# A minibinder against a bacterial FMN-binding domain protein

Target, an FMN-binding domain protein or one domain of it: MRYAGLLLLVCGWMLAPAGRAQDQVFLTPEEALAEVFPEGRYFQHDTLRFSPEELEAAKQALRRTEPLDSMLVVTRVYNAEGQFLGYAVITEELGKHRPITFIVGVRPDFSVEKVAVMVYRESHGGQVRLPRFLYQYRGKTLRDPIQTHRDIVNVSGATISVNSLNRGIKKVLYFVTTHYQKHPPQLTYHPN

Starting binder, 93 residues: DRERLERLLEDLERSLPRLERELRRRRSAPDAEAEHIRRAIEALREQIARVRSALARGDAGAEEARQVYLAILQHLAVLGPPNGIYVGDTDVR

Here is the predicted structure of the unmutated complex.
């Protein structure tokens, strides 16, 4: 209600520019935080920057050849009582031809709280946005395979998109885990 | 993709003054809440300026521009939750 007109203005503009018939916007940026941390009240961004050495170590640890960004914004989320709820990251991974935009919520213990697809840009495989599929990631950590046909049940006709989500979720877990184990966040935010 | 990012930035910059006014009108506005909105919008403007600077560097800046675009999405996200408060941004190494 307070943001209804604002959400419509920014939502249609940022995620799905006019003229893209294939793009399906399931969550705007404005909706994404509440989807993964509905009790979130205080939001602190941390802009993480990685050296070429750190990026190479990440590629090796993740066993991926796909590019990794040298900058990542992590949002630390606290509830109204100032208790730390976890980390939120909006990121993208290439699907078959176009990026999938999604948000990953990570618990303070570095396990997945929730994953939600924000924008899907392919004609096939959009079933990966369904909550029953995405629920499989809850509780996963960097120590889990997060791999199709191992610990992630595939969606028929969506294997490329499932693999892309697996890649991106593991990427987020890697950077959040490795950074915040070395630099623990404040567990309580004092609003005054 | 550069052209698309440039059009996105133009649309965002045109809409930002309206967004700022609308946010201020919709929140009863004395002190801390008005400051939160102002800080969130100022942070968003800084990210927009970073994308423009990166795009001005041509192909050398295109990858940075895409990364800052994702940062813009997270800065927009904190404007969504009802009664949400943007605390700030820490640039960490």
């Amino acid at each position: 209600m307070r943001y209804a007109g604002l959400l419509l203005l920014v939502c249609g503009w940022m995620l799905a520019p006019a003229g893209r018939a294939q793009d399906q916007v399931f969550l705007t940026p404005e909706e994404a935080l509440a989807e993964v941390f509905p009790e979130g009240r205080y939001f602190q961004h941390d802009t993480l920057r990685f050296s070429p050495e750190e990026l190479e170590a990440a590629k090796q640890a993740l066993r991926r050849t796909e590019p990794l960004d040298s900058m990542l914004v992590v949002t630390r989320v606290y509830n109204a009582e100032g208790q730390f709820l976890g980390y939120a990251v909006i990121t993208e991974e290439l699907g078959k031809h176009r990026p999938i935009t999604f948000i990953v919520g990570v618990r303070p213990d570095f396990s997945v709280e929730k994953v939600a697809v924000m924008v899907y840009r392919e004609s096939h495989g959009g079933q990966v946005r369904l909550p029953r599929f995405l629920y499989q990631y809850r509780g996963k950590t960097l120590r889990d395979p997060i791999q199709t046909h191992r610990d992630i049940v595939n969606v028929s006709g969506a294997t490329i998109s499932v693999n892309s989500l697996n890649r991106g979720i593991k990427k987020v877990l890697y950077f959040v885990t490795t950074h915040y184990q070395k630099h623990p966040p404040q567990l309580t935010y004092h609003p005054n | 993709d550069r052209e698309r990012l440039e059009r996105l930035l133009e649309d965002l910059e045109r809409s930002l003054p309206r967004l700022e006014r609308e946010l201020r009108r919709r929140r009863s506005a004395p002190d801390a809440e008005a400051e939160h909105i102002r800080r969130a919008i100022e942070a968003l403007r800084e990210q927009i300026a970073r994308v423009r600077s990166a795009l001005a560097r041509g192909d050398a800046g295109a990858e940075e521009a895409r990364q800052v675009y994702l940062a813009i999405l997270q800065h927009l996200a904190v404007l969504g939750p009802p009664n949400g408060i943007y605390v700030g941004d820490t640039d960490v190494r």

The site spans the target's N-terminal stretch, the helix bearing Pro29 and Leu33, the strand from Arg41 to Arg49, and the strands around Val73 and Ile90. The binder has three helices and a C-terminal tail. Helix 3 lies across the site, and the tail pairs with the Arg41–Arg49 strand.

Every structure here is predicted, and every binding outcome is computed from those structures rather than measured.

## The tail and its connecting loop

The first variant combines Pro81→Asn and Asn83→Gly in the binder's loop after helix 3. Pro81 has no stable contact, and Asn83 grazes target Arg41. This variant is predicted to gain affinity and becomes the running best. Asn81 brushes target Glu30 and Phe43, while the Gly83 backbone hydrogen-bonds to Arg41. A more flexible loop may settle closer to the target, though neither substitution is tested alone.

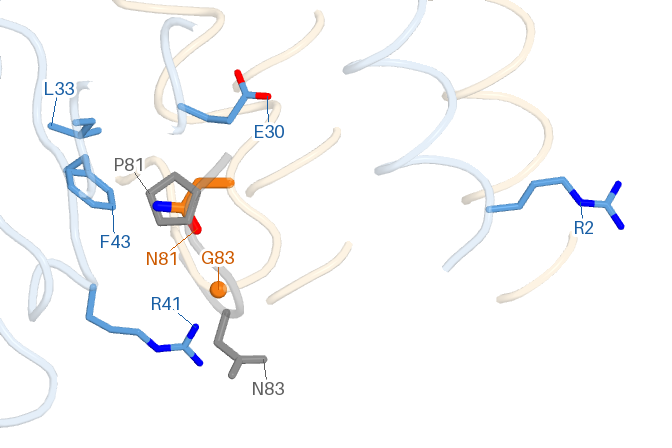
Pro81→Asn and Asn83→Gly near target Glu30, Arg41 and Phe43, with old side chains gray, new ones orange and target residues blue. In every panel, a dashed line is a polar contact in that particular model; only those that persist from model to model count as bonds in the text.

Asp89→Ser alters the tail strand, where the aspartate lightly touches target Gln44, His45 and Thr47. For binding to the target, the substitution is predicted to be beneficial, and it is carried forward. Ser89 still skims Gln44 and His45, and binder Val87 gains packing on target Phe43. Shedding a negative charge near target Asp46 may help the strands pair.

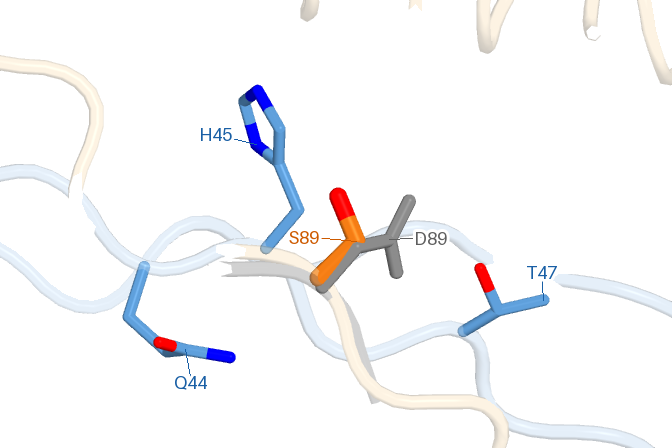
Asp89→Ser beside target Gln44, His45 and Thr47.

## Helices and loops across the site

Ile37→Leu in helix 2 comes with Gly84→Ala in the loop. Ile37 rests against target Tyr3, and Gly84 grazes target Arg41 and Phe43. In this variant, modelled recognition of the target about equals that of the running best, which stands. Leu37 keeps the Tyr3 contact, as suits a similar hydrophobe, and the Ala84 methyl packs against Phe43.

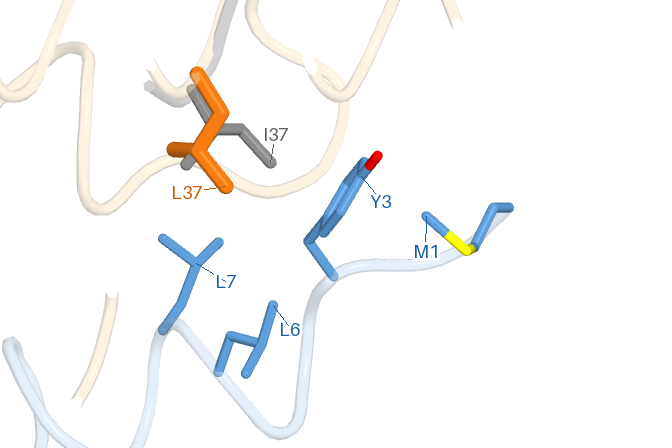
Ile37→Leu with target Met1, Tyr3, Leu6 and Leu7.

Next, Ile37→Met joins Ala77→Leu and Gly80→Leu in helix 3. Ile37 touches target Tyr3, Ala77 sits against Pro29 and Leu33, and Gly80 skims Cys11 and Glu30. Edited this way, the binder is expected to bind far less strongly, and the variant is dropped. No reliable bound arrangement emerges. The leucines may crowd the helix away from the target, but Met37 could also contribute.

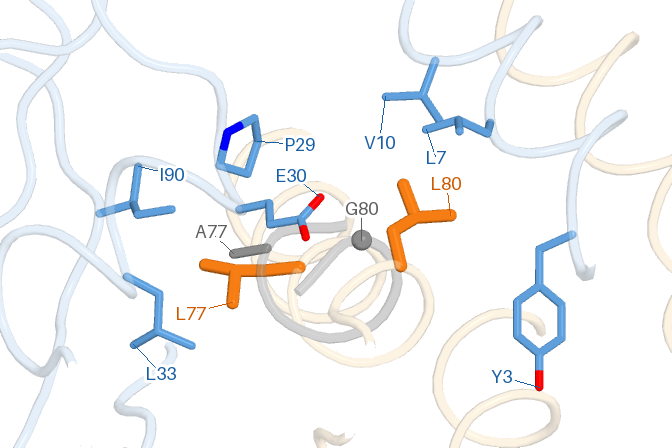
Ala77→Leu and Gly80→Leu among target Leu7, Pro29, Glu30 and Leu33.

Leu70→Tyr in helix 3 accompanies Ile85→Gln and Arg93→Ile in the tail. Leu70 packs against target Thr91 and Glu92, Ile85 lies on Tyr42 and makes backbone hydrogen bonds with Arg41 and Phe43, and Arg93 brushes Arg49. The set is a large predicted loss for binding and is discarded. Tyr70 adds contact with Ile90 and a hydrogen bond to Glu92, while Gln85 and Ile93 keep the old contacts. The contacts do not explain the loss, although polar glutamine may cover Tyr42 less well.

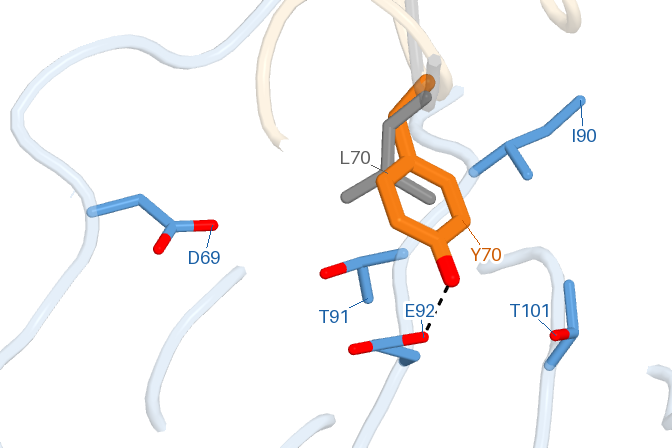
Leu70→Tyr near target Ile90, Thr91 and Glu92.

Leu19→Ser changes a helix 1 residue that nestles against target Leu6, Leu7 and Val10. Once it is introduced, the modelled interaction weakens sharply, so leucine stays. Ser19 holds no stable contact, the binder shifts, and its Val87 loses the packing on target Phe43. A small polar side chain probably cannot cover this greasy patch.

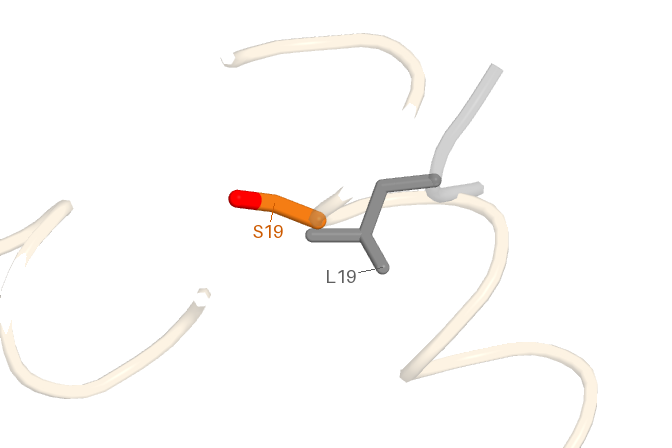
Leu19→Ser, with the earlier binder laid onto the new pose and no target residue near enough to draw.

Glu63→Ser and His75→Leu both lie in helix 3. Glu63 sits near the like-charged target Asp69, and His75 leans on target His45. This variant of the binder roughly keeps its predicted affinity and is not adopted. Ser63 hydrogen-bonds to Asp69, and Leu75 still meets His45. The binder shifts, gaining packing elsewhere but losing the hydrogen bond from its Gln74 to target Thr75, so the effects may cancel.

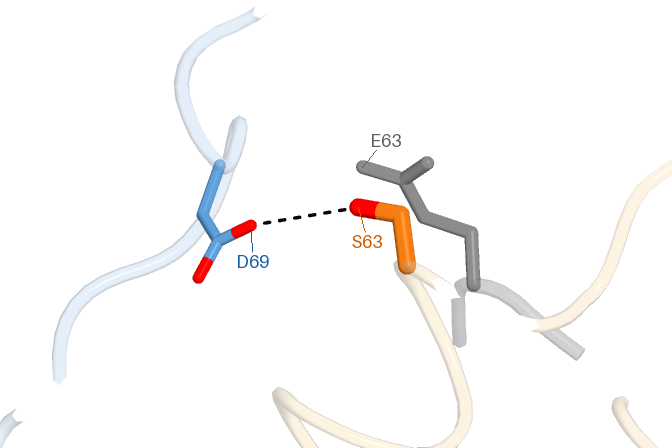
Glu63→Ser beside target Asp69.

Leu23→Asn replaces a helix 1 side chain resting on target Tyr3. For binding, it is predicted to be largely inconsequential, and the running best stands. A hydrogen bond involving the backbone now links Asn23 and Tyr3, perhaps offsetting the lost packing.

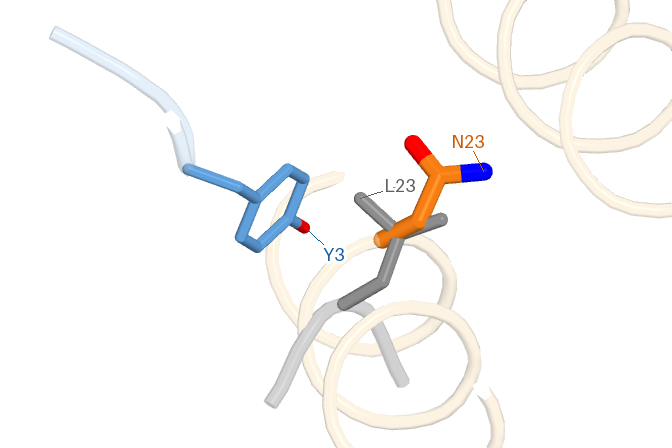
Leu23→Asn beside target Tyr3.

Glu63→Ser now appears alone, again removing the charge near target Asp69. Computed recognition is about equal to that of the running best, which is retained. Ser63 makes no lasting contact, while binder Gln67 gains a hydrogen bond to the backbone of target Ser70. The repulsion apparently costs little.

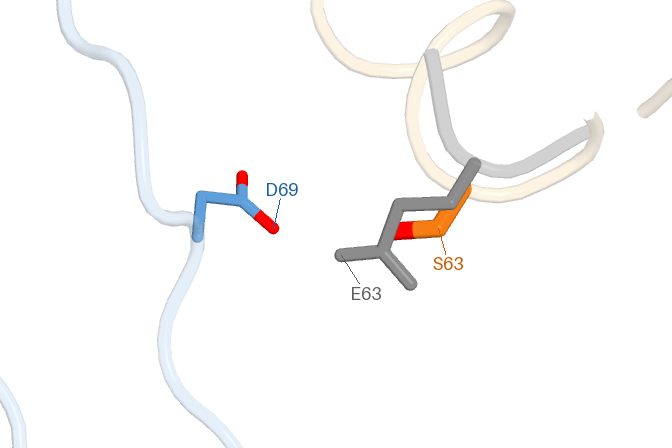
Glu63→Ser on its own, with target Asp69.

Asp1→Gln, Tyr69→Ala and Asn81→Trp come together. Binder Asp1 has no stable contact, Tyr69 in helix 3 grazes target Glu92, and Asn81 lies against target Phe43 in the running best. With these substitutions, the binder is expected to bind much less strongly, and they are dropped. The model finds no dependable placement. Tryptophan may overfill the space by Phe43, or losing Tyr69 may loosen the helical bundle.

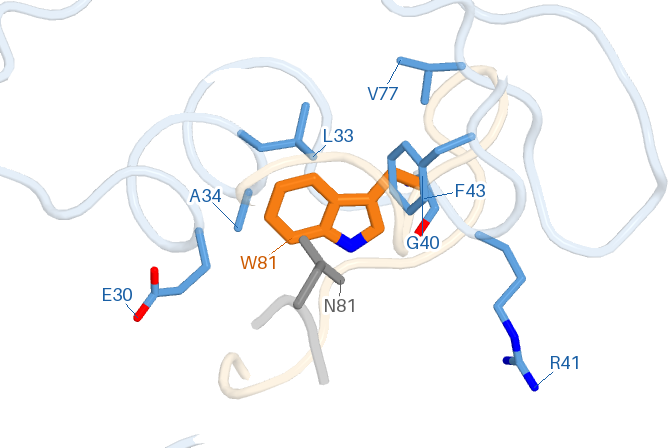
Asn81→Trp laid onto the earlier design's pose, near target Glu30, Leu33, Arg41 and Phe43.

Asp11→Ser in helix 1 joins Glu63→Ser and Gly84→Ala. Asp11 has no stable contact, Glu63 faces target Asp69, and Gly84 skims target Arg41 and Phe43. The trio is a predicted gain for binding and becomes the running best. Ser11 brushes target Trp13, Ala84 packs against Phe43, and Ser63 has no lasting partner. Binder Asp31 also gains packing on target Tyr3, and Gln67 bonds to the Ser70 backbone. Ser63 and Ala84 appear earlier without a gain, so either Ser11 or the combination may be responsible.

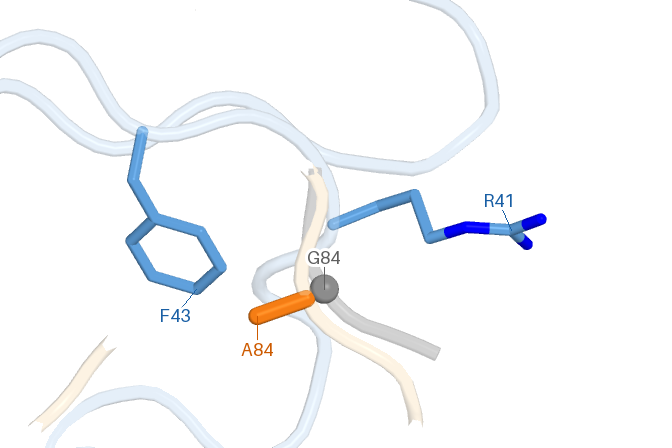
Gly84→Ala beside target Arg41 and Phe43.

Gln67→Ala trims a helix 3 residue that lies against target Asp69 and hydrogen-bonds to the backbone of Ser70 and Met71. Once it is introduced, the predicted interaction weakens, so glutamine stays. Ala67 touches Asp69 and Met71 but has no amide to make those bonds, which likely explains the loss. The distant bond from binder Ser28 to target Arg2 also disappears.

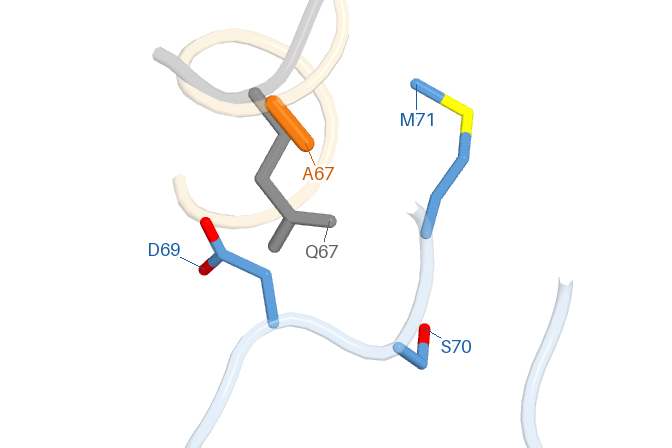
Gln67→Ala with target Asp69, Ser70 and Met71.

## Helix 2 and the rim of the interface

Ala32→Arg and Arg39→Val alter two helix 2 residues without stable target contacts. This variant is predicted to lose much of its affinity and is set aside. Neither new residue engages the target, yet binder Leu23, Arg26 and Ser28 lose contact with target Tyr3, Leu6 and Arg2, respectively. The effect looks indirect, perhaps because valine favors helices less than arginine does.

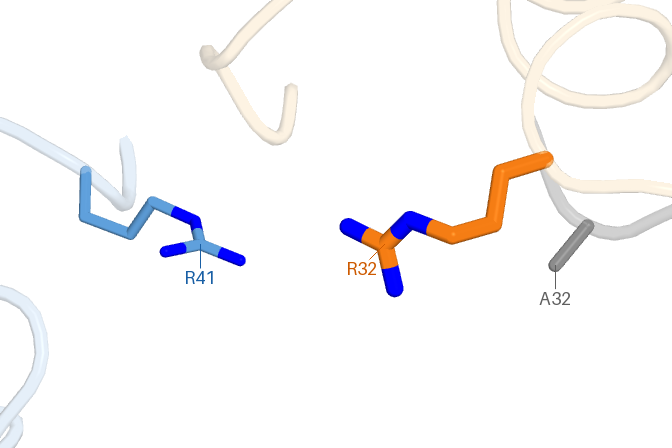
Ala32→Arg, with the earlier binder laid onto the new pose and target Arg41 drawn.

Ala32→Arg next comes with Leu8→Ala in helix 1 and His36→Phe in helix 2. None of the old residues has a lasting target contact. For binding, the set is predicted to be very harmful, and it is dropped. Arg32 reaches target Asn192, but binder Leu19, Leu23 and Ser28 release target Leu7, Tyr3 and Arg2. Altered packing within the binder may be the cause.

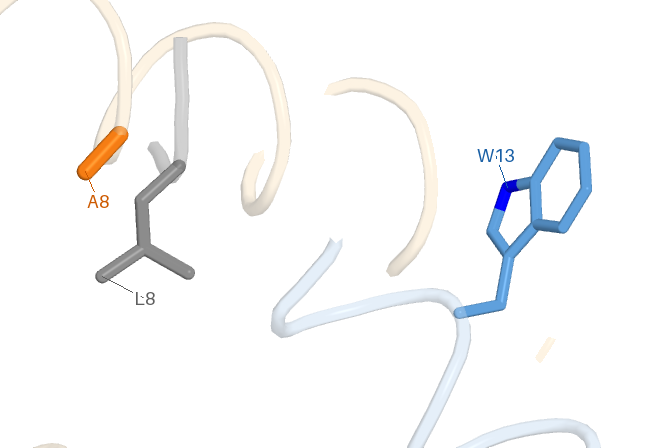
Leu8→Ala with target Trp13.

Ala32→Arg is then tested alone, at a position with no stable contact. Modelled recognition about matches that of the running best, which stands. Arg32 only skims target Pro191 and Asn192. The two preceding losses therefore probably arise from its companion substitutions, by themselves or combined with it.

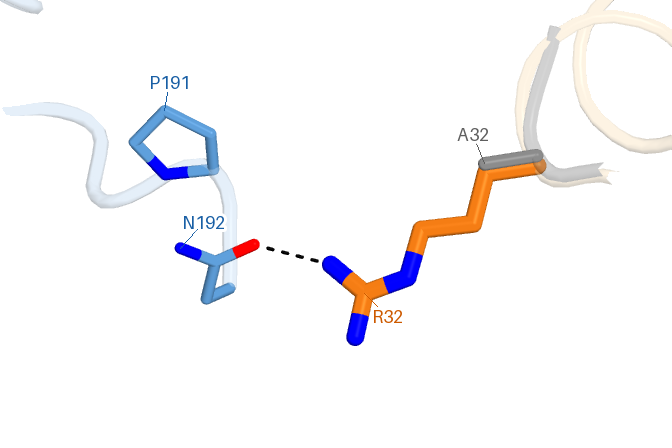
Ala32→Arg on its own, near target Pro191 and Asn192.

Ala32→Arg is joined by Glu46→Arg in helix 2 and Gly58→Pro in the following loop, all at positions lacking stable target contacts. So edited, the binder is expected to bind far less strongly, and the variant is not kept. The new residues remain unengaged, and binder Arg26 and Ser28 lose their hold on target Leu6 and Arg2. Proline may distort the turn, or the charge reversal may unsettle the bundle.

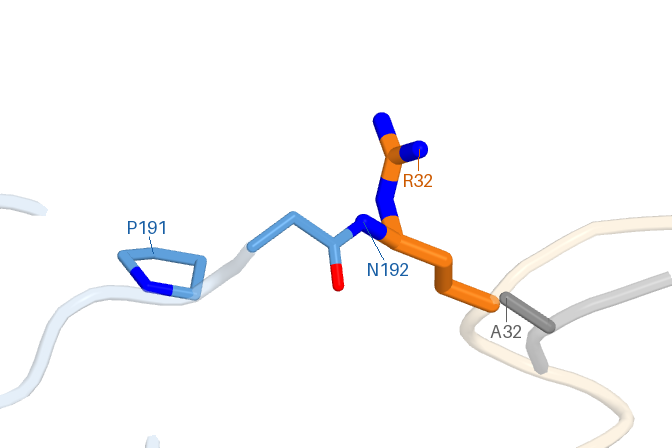
Ala32→Arg with target Pro191 and Asn192.

## The assembled interface

The overall best carries Asp11→Ser, Glu63→Ser, Pro81→Asn, Asn83→Gly, Gly84→Ala and Asp89→Ser. Its interface is modelled with confidence, and its predicted binding is far better than that of the start.

Final binder: DRERLERLLESLERSLPRLERELRRRRSAPDAEAEHIRRAIEALREQIARVRSALARGDAGASEARQVYLAILQHLAVLGNPGAIYVGSTDVR

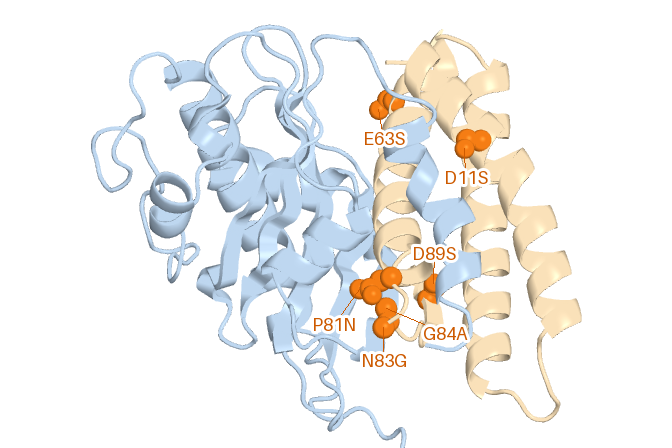
The whole final complex, with the target pale blue, the binder pale orange and side chains that differ from the start as orange spheres.

The predictions favor a tail whose backbone, at binder positions 85 to 92, pairs with the target's Arg41–Arg49 strand. Hydrophobic Ile85, Val87 and Val92 cover that strand, and Asp91 forms a salt bridge with target Arg49. Serine is preferred over aspartate at 89, and small residues fit at 83 and 84.

On helix 3, the models favor an amide at 67 to bond with the backbone of target Ser70 and Met71. Binder Gln74 makes similar backbone bonds, Arg66 pairs with target Asp69, and Leu70, Leu73, Ala77 and Val78 supply packing, though none of these is varied alone. On helix 1, position 19 wants a hydrophobe such as leucine against target Leu6, Leu7 and Val10.

The predictions argue against a small polar residue at 19 or alanine at 67. More tentatively, since the evidence comes from combined substitutions, they disfavor bulk at 77, 80 and 81, and changes away from the interface that could disturb the helices presented to the target's N-terminal stretch.